# Nanobody variants against a Caulobacteraceae MerR regulator

The target was a DNA-binding transcriptional MerR regulator from Caulobacteraceae, possibly a single domain of it.

Target sequence: MASCGPVHAVVSISRLAEITGVTPRALRHYEDVGLIRPLRSAAGVRLFTPDQCELASRIVLLRRCDLSLDEIRDVLAGAPSEDDRATRLRDVLERKAADLSRTLEVVNAALAGNSPVETQDRRQAA

Starting nanobody, numbered sequentially along the chain: EVQLVESGGGLVQPGGSLRLSCTTSTSLYMIDTIGWYRQAPGKQRELVASINLLWLKKYADSMKGRFTISRDNARNTVFLEMNNLTTEDTAVYYCNAQTQGAGGGAQDYWGQGTQVTVSS

The predicted pose of the binder on its target:
């Protein structure tokens, strides 16, 4: 059996962008705002360890769930265990799903020719 | 391409426990969802448990409380701990990995399976 690939192997920003489906510019932005911290080669080239690849992949998925970078930072803040982090994340995602469902109701009402304000008025207005 | 190798199957008595392992040829962060399915003779393949990249786990209703999925990213390995086994758990257990390809195409990869036999 071939060995599992080297778990400590590093990947380039171009390769990680390809894997995660975002641009290298997005990954550089996540570094600029402190969400990821790749290593640098002697020539200054970004090198992503497996841990940073995992972190970047999670950030990309959370962005696709419509979380802001600040919300992502809060979710990724330290927790005593993976189970505790998963519980926090589930709570955040459930709230986001509820928010998106309400937004979807407004969009659907508008498409059906109903007033989006009527949907909003059934609950406390902001 | 992702290669999956299962191990840990075997013969166990009712009430016993087994731990299955699935080792992947690629880092787990490149896999969106990884987990276990099983197929008993004459039955359709069914989900047992899965874990996604965001640490979220899913179990089939009949396995809740008895089976636990976990992962070890450093070893590219996913585990299924099976407790309180009954003869109805006898099946071939398959590791499955789901990836999202460039352009949005999903791909499934399957291992060869490992036999679990629960027999008195």
């Amino acid at each position: 059996m071939a060995s599992c690939g080297p778990v400590h192997a590093v990947v380039s920003i171009s390769r990680l962008a390809e894997i995660t489906g975002v641009t290298p510019r997005a990954l550089r932005h996540y570094e600029d705002v402190g969400l990821i911290r790749p290593l640098r080669s002697a020539a200054g080239v970004r090198l992503f360890t497996p841990d940073q690849c995992e972190l970047a992949s999670r950030i990309v998925l959370l962005r696709r769930c419509d979380l802001s970078l600040d919300e992502i930072r809060d979710v990724l803040a330290g927790a005593p265990s993976e189970d505790d982090r998963a519980t926090r994340l589930r709570d955040v995602l459930e709230r986001k799903a509820a928010d998106l469902s309400r937004t979807l109701e407004v969009v659907n009402a508008a498409l059906a020719g109903n007033s989006p304000v009527e949907t909003q008025d059934r609950r406390q207005a902001a | 391409e992702v290669q999956l190798v299962e191990s840990g199957g075997g013969l166990v008595q009712p009430g016993g426990s087994l731990r299955l392992s699935c080792t992947t040829s690629t880092s787990l962060y490149m896999i969106d969802t990884i987990g276990w399915y099983r197929q008993a003779p004459g039955k359709q393949r069914e989900l047992v448990a899965s874990i996604n990249l965001l640490w979220l786990k899913k179990y089939a209703d009949s396995m809740k409380g008895r089976f636990t999925i976990s992962r070890d990213n450093a070893r590219n390995t996913v585990f299924l701990e099976m407790n309180n086994l009954t003869t109805e758990d006898t099946a071939v257990y398959y590791c499955n990995a789901q990836t999202q390809g460039a352009g949005g195409g999903a791909q499934d990869y399957w291992g060869q399976g490992t036999q679990v036999t629960v027999s008195s």

All the structures and binding outcomes here came from computational prediction, and none was measured at the bench.

## 1. Y29->L + L53->M + L54->F + W55->N

Predicted affinity was lower than for the starting design. In that design, CDR1's Y29 rested against target C53 and E54. In CDR2, L53 touched target S57 and R58, L54 sat among R58, L61, L62 and L89, and W55 reached R58, E82, R85 and L89. The variant could not be placed reliably, and with everything changed together, we could blame no single substitution.

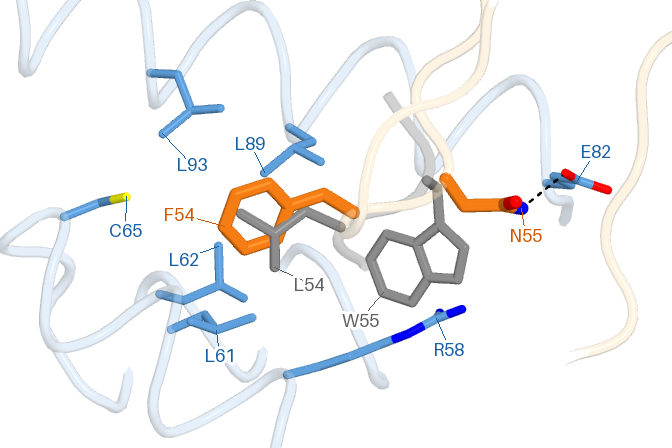
L54->F + W55->N near target R58, L61, L62, E82 and L89, with old side chains gray, new ones orange and target residues blue. Each close-up shows one of several predicted models, with close polar atoms joined by dashes; the text follows the consensus of the predictions, so the two can differ.

## 2. G104->S

This CDR3 substitution gave higher predicted affinity and became the current lead. Neither glycine nor serine made lasting contact with the target. The pose shifted, however, and framework R71 no longer sat near target R58. Separating those positive charges may have helped, though any benefit was indirect.

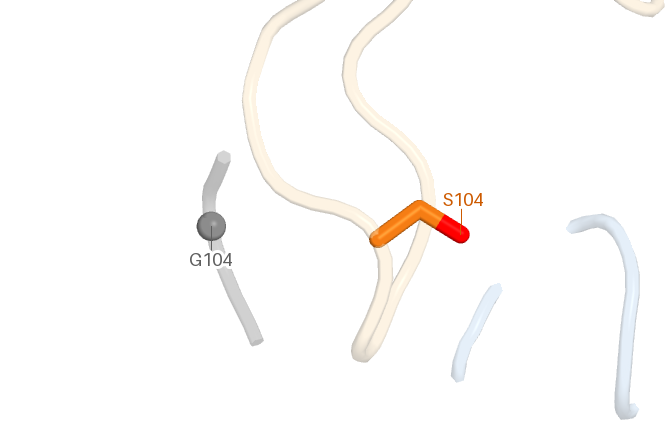
G104->S, with the old binder overlaid on the new pose and no target residue near enough to draw.

## 3. L54->R

Predicted affinity came out far lower than the current lead's. The binder's leucine had nestled against target L61, L62, L89 and R58, and with arginine there was no dependable pose. The likely reason was that a positive charge suited neither the greasy leucines nor the neighboring arginine.

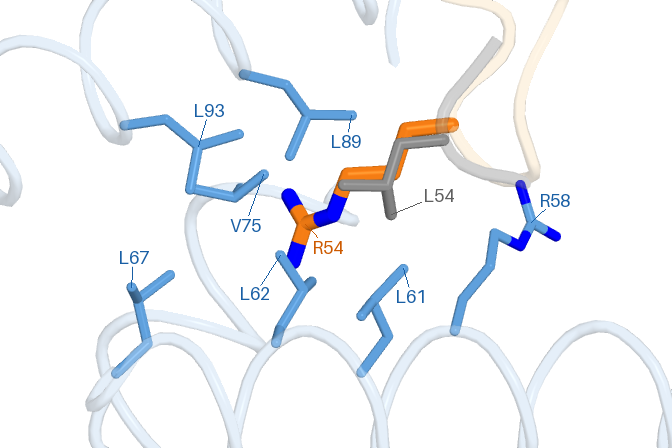
L54->R overlaid on the earlier design's pose, among target R58, L61, L62 and L89.

## 4. L53->I + W55->Y + L56->I + Q100->G

Predicted affinity was essentially unchanged, so the current lead stayed. In CDR2, I53 traded leucine's contacts with target S57 and R58 for contact with E54 and a backbone hydrogen bond to R58. Y55 kept tryptophan's contact with target E82 and added R58, while I56 held R90 but lost A86. CDR3's G100 gave up a glancing contact with target R64, and binder K57 gained a backbone hydrogen bond to R90. Gains and losses may have cancelled.

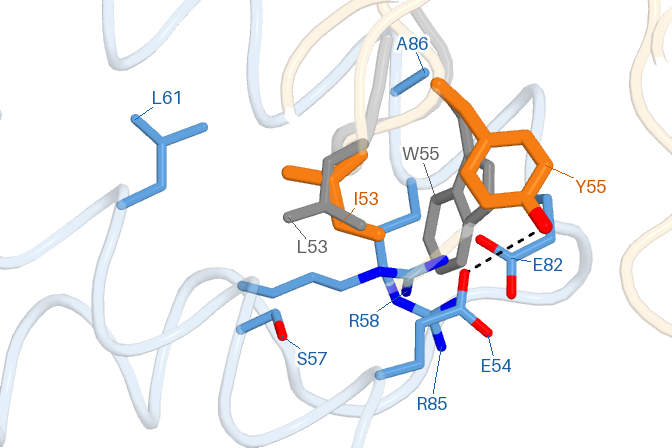
L53->I + W55->Y beside target E54, S57, R58 and E82.

## 5. Y29->W + L54->S + L56->F + G101->E

Here predicted affinity was much lower, and no credible complex emerged. Binder Y29 had lain against target C53 and E54, L54 against the leucine patch, and L56 against A86 and R90; CDR3's G101 had no stable partner. A small, polar serine at 54 plausibly left the patch uncovered, but the other substitutions could also have contributed.

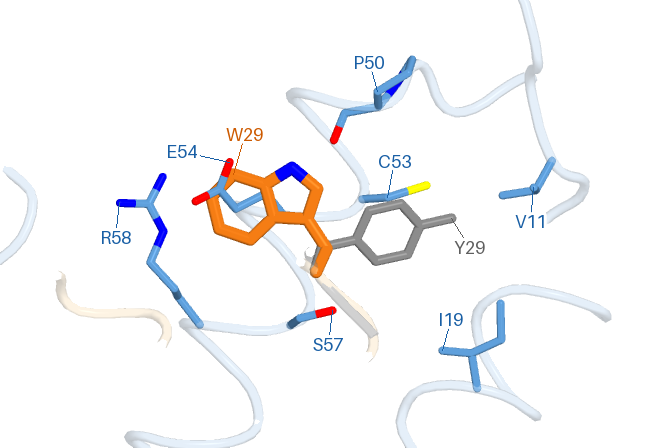
Y29->W overlaid on the earlier design's pose, near target P50, C53, E54 and S57.

## 6. Q100->I

With isoleucine at this CDR3 position, predicted affinity was higher, and the variant became the current lead. Glutamine had only grazed target R64. Isoleucine settled against T20 and S57 and made a backbone hydrogen bond to R64. Binder D32 also gained contact with target L61, and W55 with A86. A branched, nonpolar side chain apparently fitted better between these helical residues and helped seat the loop.

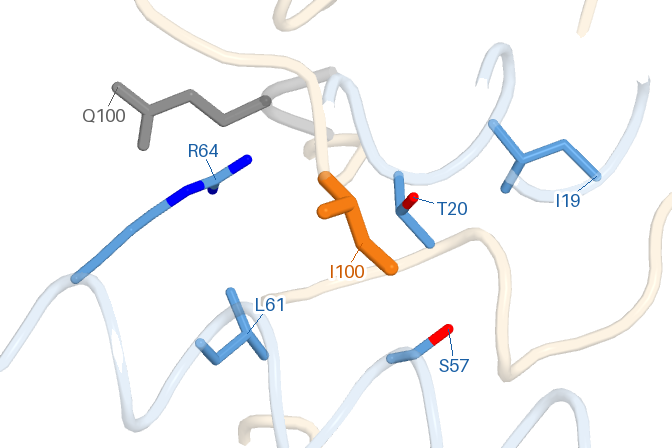
Q100->I among target T20, S57, L61 and R64.

## 7. L54->A + L56->M + K57->H + A102->S

This combination had far lower predicted affinity and no trustworthy pose. In the current lead, L54 covered the target's leucine patch and L56 met A86, L89 and R90. Binder K57 only brushed target D83 and R90, as A102 did G21 and R64. Shrinking L54 was a reasonable suspect, although this variant did not isolate it.

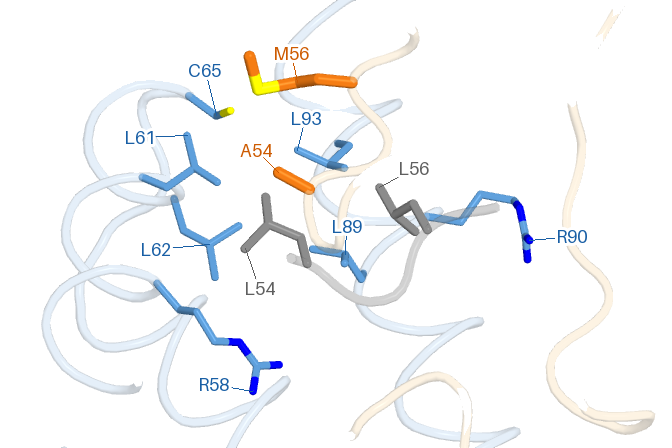
L54->A + L56->M near target L61, L62, L89 and R90.

## 8. M30->E

Predicted affinity moved higher, and this CDR1 substitution joined the current lead. Methionine had touched target I19. Glutamate preserved that contact and added a salt bridge to R15, while binder Y29 picked up target P50. Glutamate probably suited both neighbors, with its carbon stem against the isoleucine and its negative tip toward the arginine.

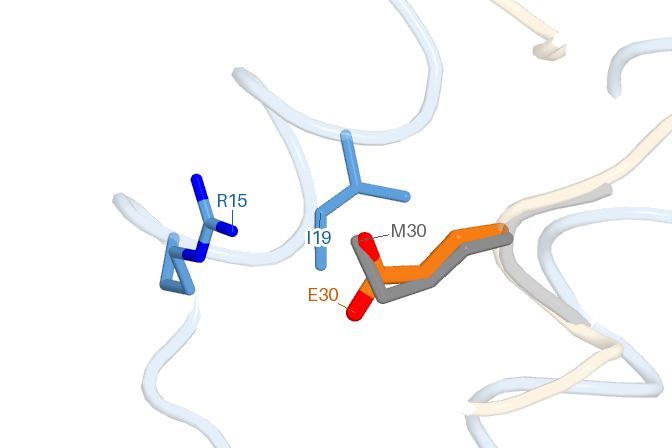
M30->E next to target R15 and I19.

## 9. Y29->L + D32->F + L56->F + I100->R

The result was much lower predicted affinity. Binder L29 retained target C53 and E54 but lost tyrosine's contact with P50 and its backbone hydrogen bond to S57. R100 retained target T20 but lost S57 and the hydrogen bond to R64, whose positive charge may have repelled it. CDR1's F32 touched target L61 just as aspartate had, and F56 added L93 to leucine's contacts. Meanwhile, binder L53 lost its packing with S57 and R58, and L54 with R58. The extra aromatic bulk evidently could not offset these losses.

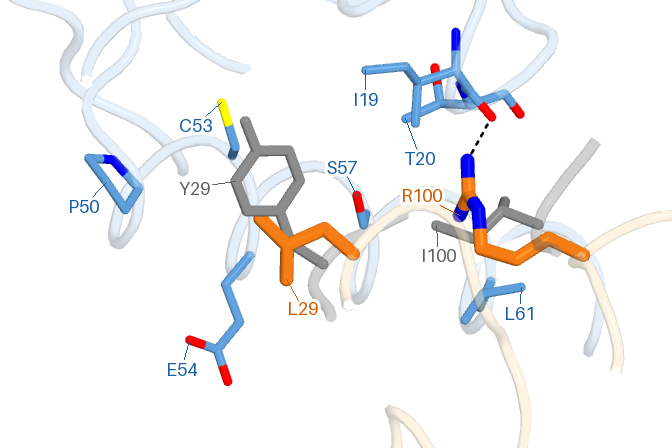
Y29->L + I100->R with target T20, P50, C53, E54 and S57.

## 10. E30->D + L53->F + L54->F + L56->D

Predicted affinity was far lower, with no convincing placement. Binder E30 had paired with target R15, while L53, L54 and L56 had covered the surface from S57 and L61 across to L89 and R90. A shorter acid at 30, crowding by phenylalanines, or a charge beside target L89 could each have hurt.

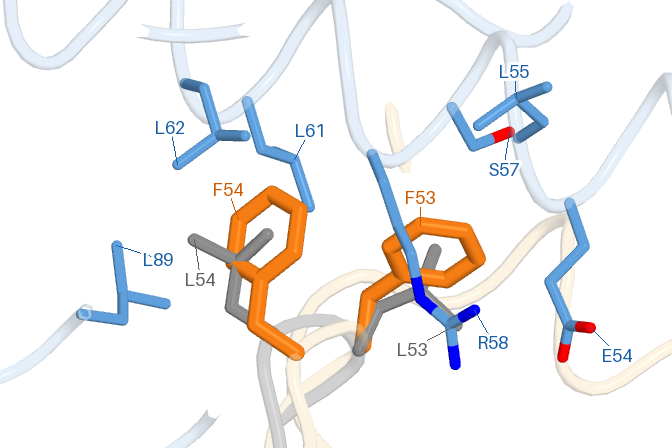
L53->F + L54->F overlaid on the earlier design's pose, near target S57, R58, L61, L62 and L89.

## 11. Y29->S

This substitution alone left predicted affinity much lower and the pose uncertain. The binder's tyrosine had spanned target P50, C53 and E54, with a backbone hydrogen bond to S57. Serine presumably could not replace that broad contact. Since the earlier leucine and tryptophan variants also fared poorly, albeit with other changes, tyrosine's particular shape may have mattered too.

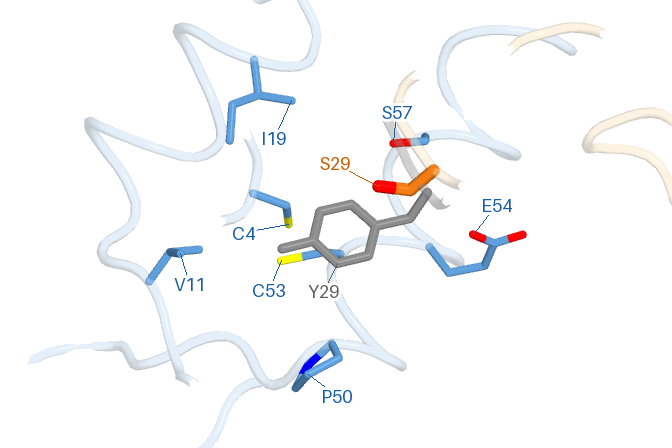
Y29->S facing target P50, C53, E54 and S57.

## 12. Y29->Q + L54->K + L56->I + G101->F

Far lower predicted affinity followed, again without a reliable complex. The variant removed Y29's ring from beside target P50 and C53, put a charge at the leucine patch, and reshaped L56 beside A86, L89 and R90. It also replaced G101, whose backbone had bonded to target R64. The single substitutions at 29 and 54 made those positions the likeliest culprits.

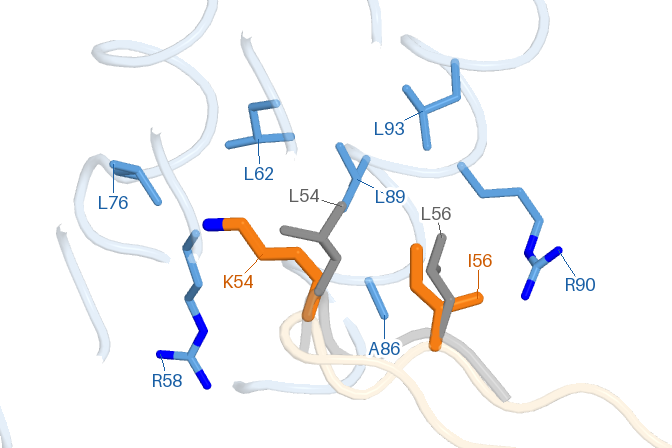
L54->K + L56->I overlaid on the earlier design's pose, near target R58, L62, A86, L89 and R90.

## 13. L28->F + W55->H + A102->P + A106->G

Together these gave higher predicted affinity, and all entered the current lead. CDR1's F28 reached target E54, where leucine had made no steady contact. H55 kept only target E82, giving up tryptophan's contacts with R58, L76, R85, A86 and L89. In CDR3, P102 still skimmed target G21 but no longer R64, and position 106 remained without a partner. Binder K57 gained a backbone hydrogen bond to target R90 and I100 reached L61, while framework N73 lost its hydrogen bond to E54. No substitution could be credited individually, but tryptophan's broad footprint was dispensable in this combination.

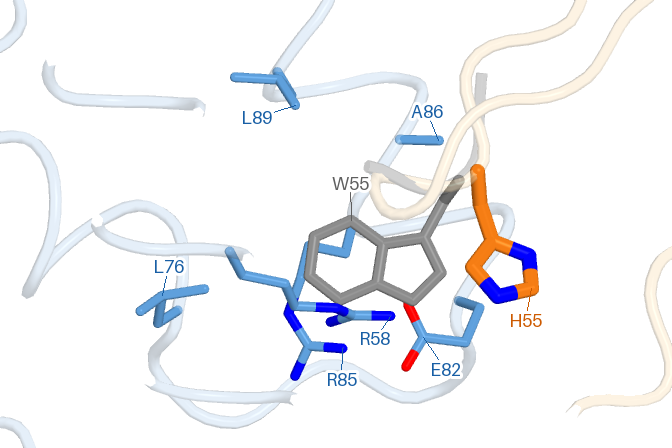
W55->H near target R58, L76, E82, R85, A86 and L89.

## 14. G105->P

Predicted affinity held about level, and the current lead was kept. Neither residue at this CDR3 position engaged the target consistently, so proline's rigidity seemed to matter little.

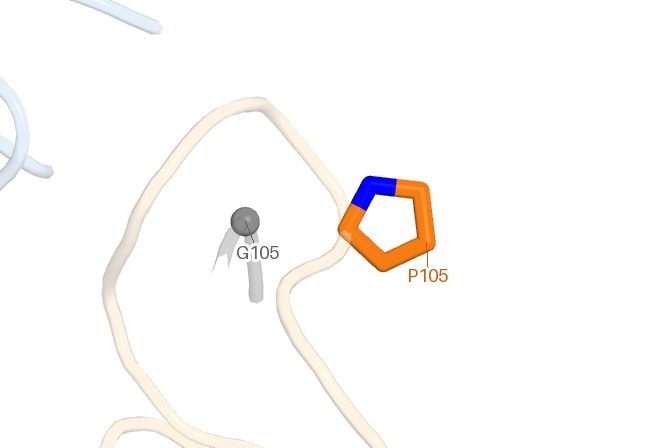
G105->P, with the old binder overlaid on the new pose and no target residue within drawing range.

## 15. D108->S

This made little difference to predicted affinity and was not carried forward. Neither aspartate nor serine at this CDR3 position had a stable target partner, which probably explained why removing the charge was tolerated.

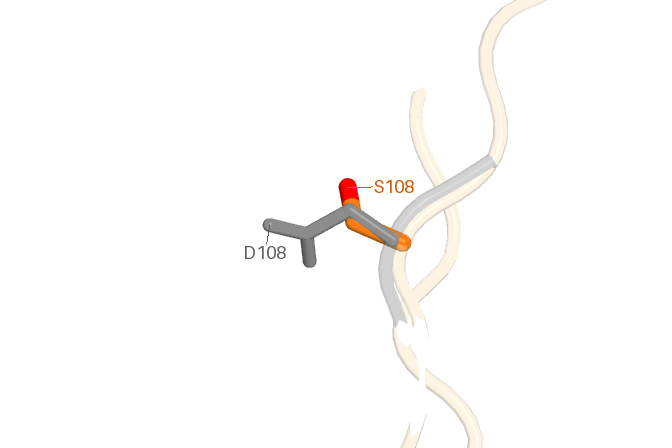
D108->S, with no target residue close enough to show.

## What the predictions favored

Variant 13 was the best overall, with a confidently modelled interface and far higher predicted affinity than the start. It carried L28->F + M30->E + W55->H + Q100->I + A102->P + G104->S + A106->G.

Final nanobody: EVQLVESGGGLVQPGGSLRLSCTTSTSFYEIDTIGWYRQAPGKQRELVASINLLHLKKYADSMKGRFTISRDNARNTVFLEMNNLTTEDTAVYYCNAQTIGPGSGGQDYWGQGTQVTVSS

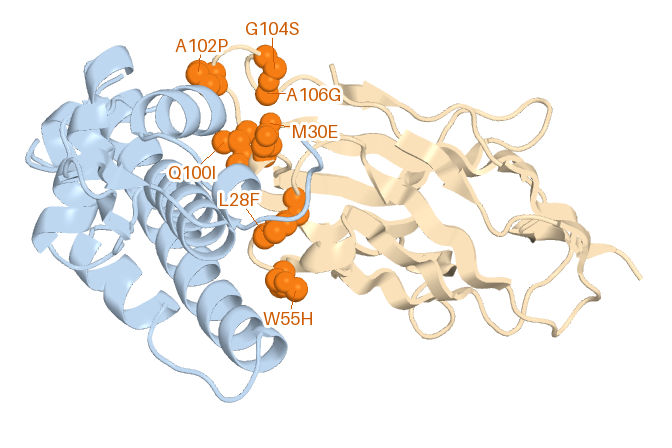
The final complex, with the target pale blue, the binder pale orange and side chains that differ from the start as orange spheres.

The predictions favored nonpolar contact along the target's helices, with a matching charge alongside. Single substitutions gave the clearest support for four binder positions: tyrosine at 29 against target P50, C53 and E54; glutamate at 30 beside R15 and I19; leucine at 54 against L61, L62 and L89; and isoleucine at 100 against T20, S57 and L61.

Binder L53 and L56 extended the nonpolar surface, and a variant with isoleucine at both was tolerated. Backbone hydrogen bonds linked binder Y29, L53, K57, I100 and G101 to target S57, R58, R90, R64 and I19, respectively. Position 55 accommodated several ring side chains near target E82. Serine was favored at 104 despite lacking a steady contact, while 105 and 108 tolerated the changes tried.

Above all, the predictions argued against placing a positive charge at binder position 54 or cutting Y29 down to a small polar residue. Every variant that replaced either L54 or Y29 had lower predicted affinity.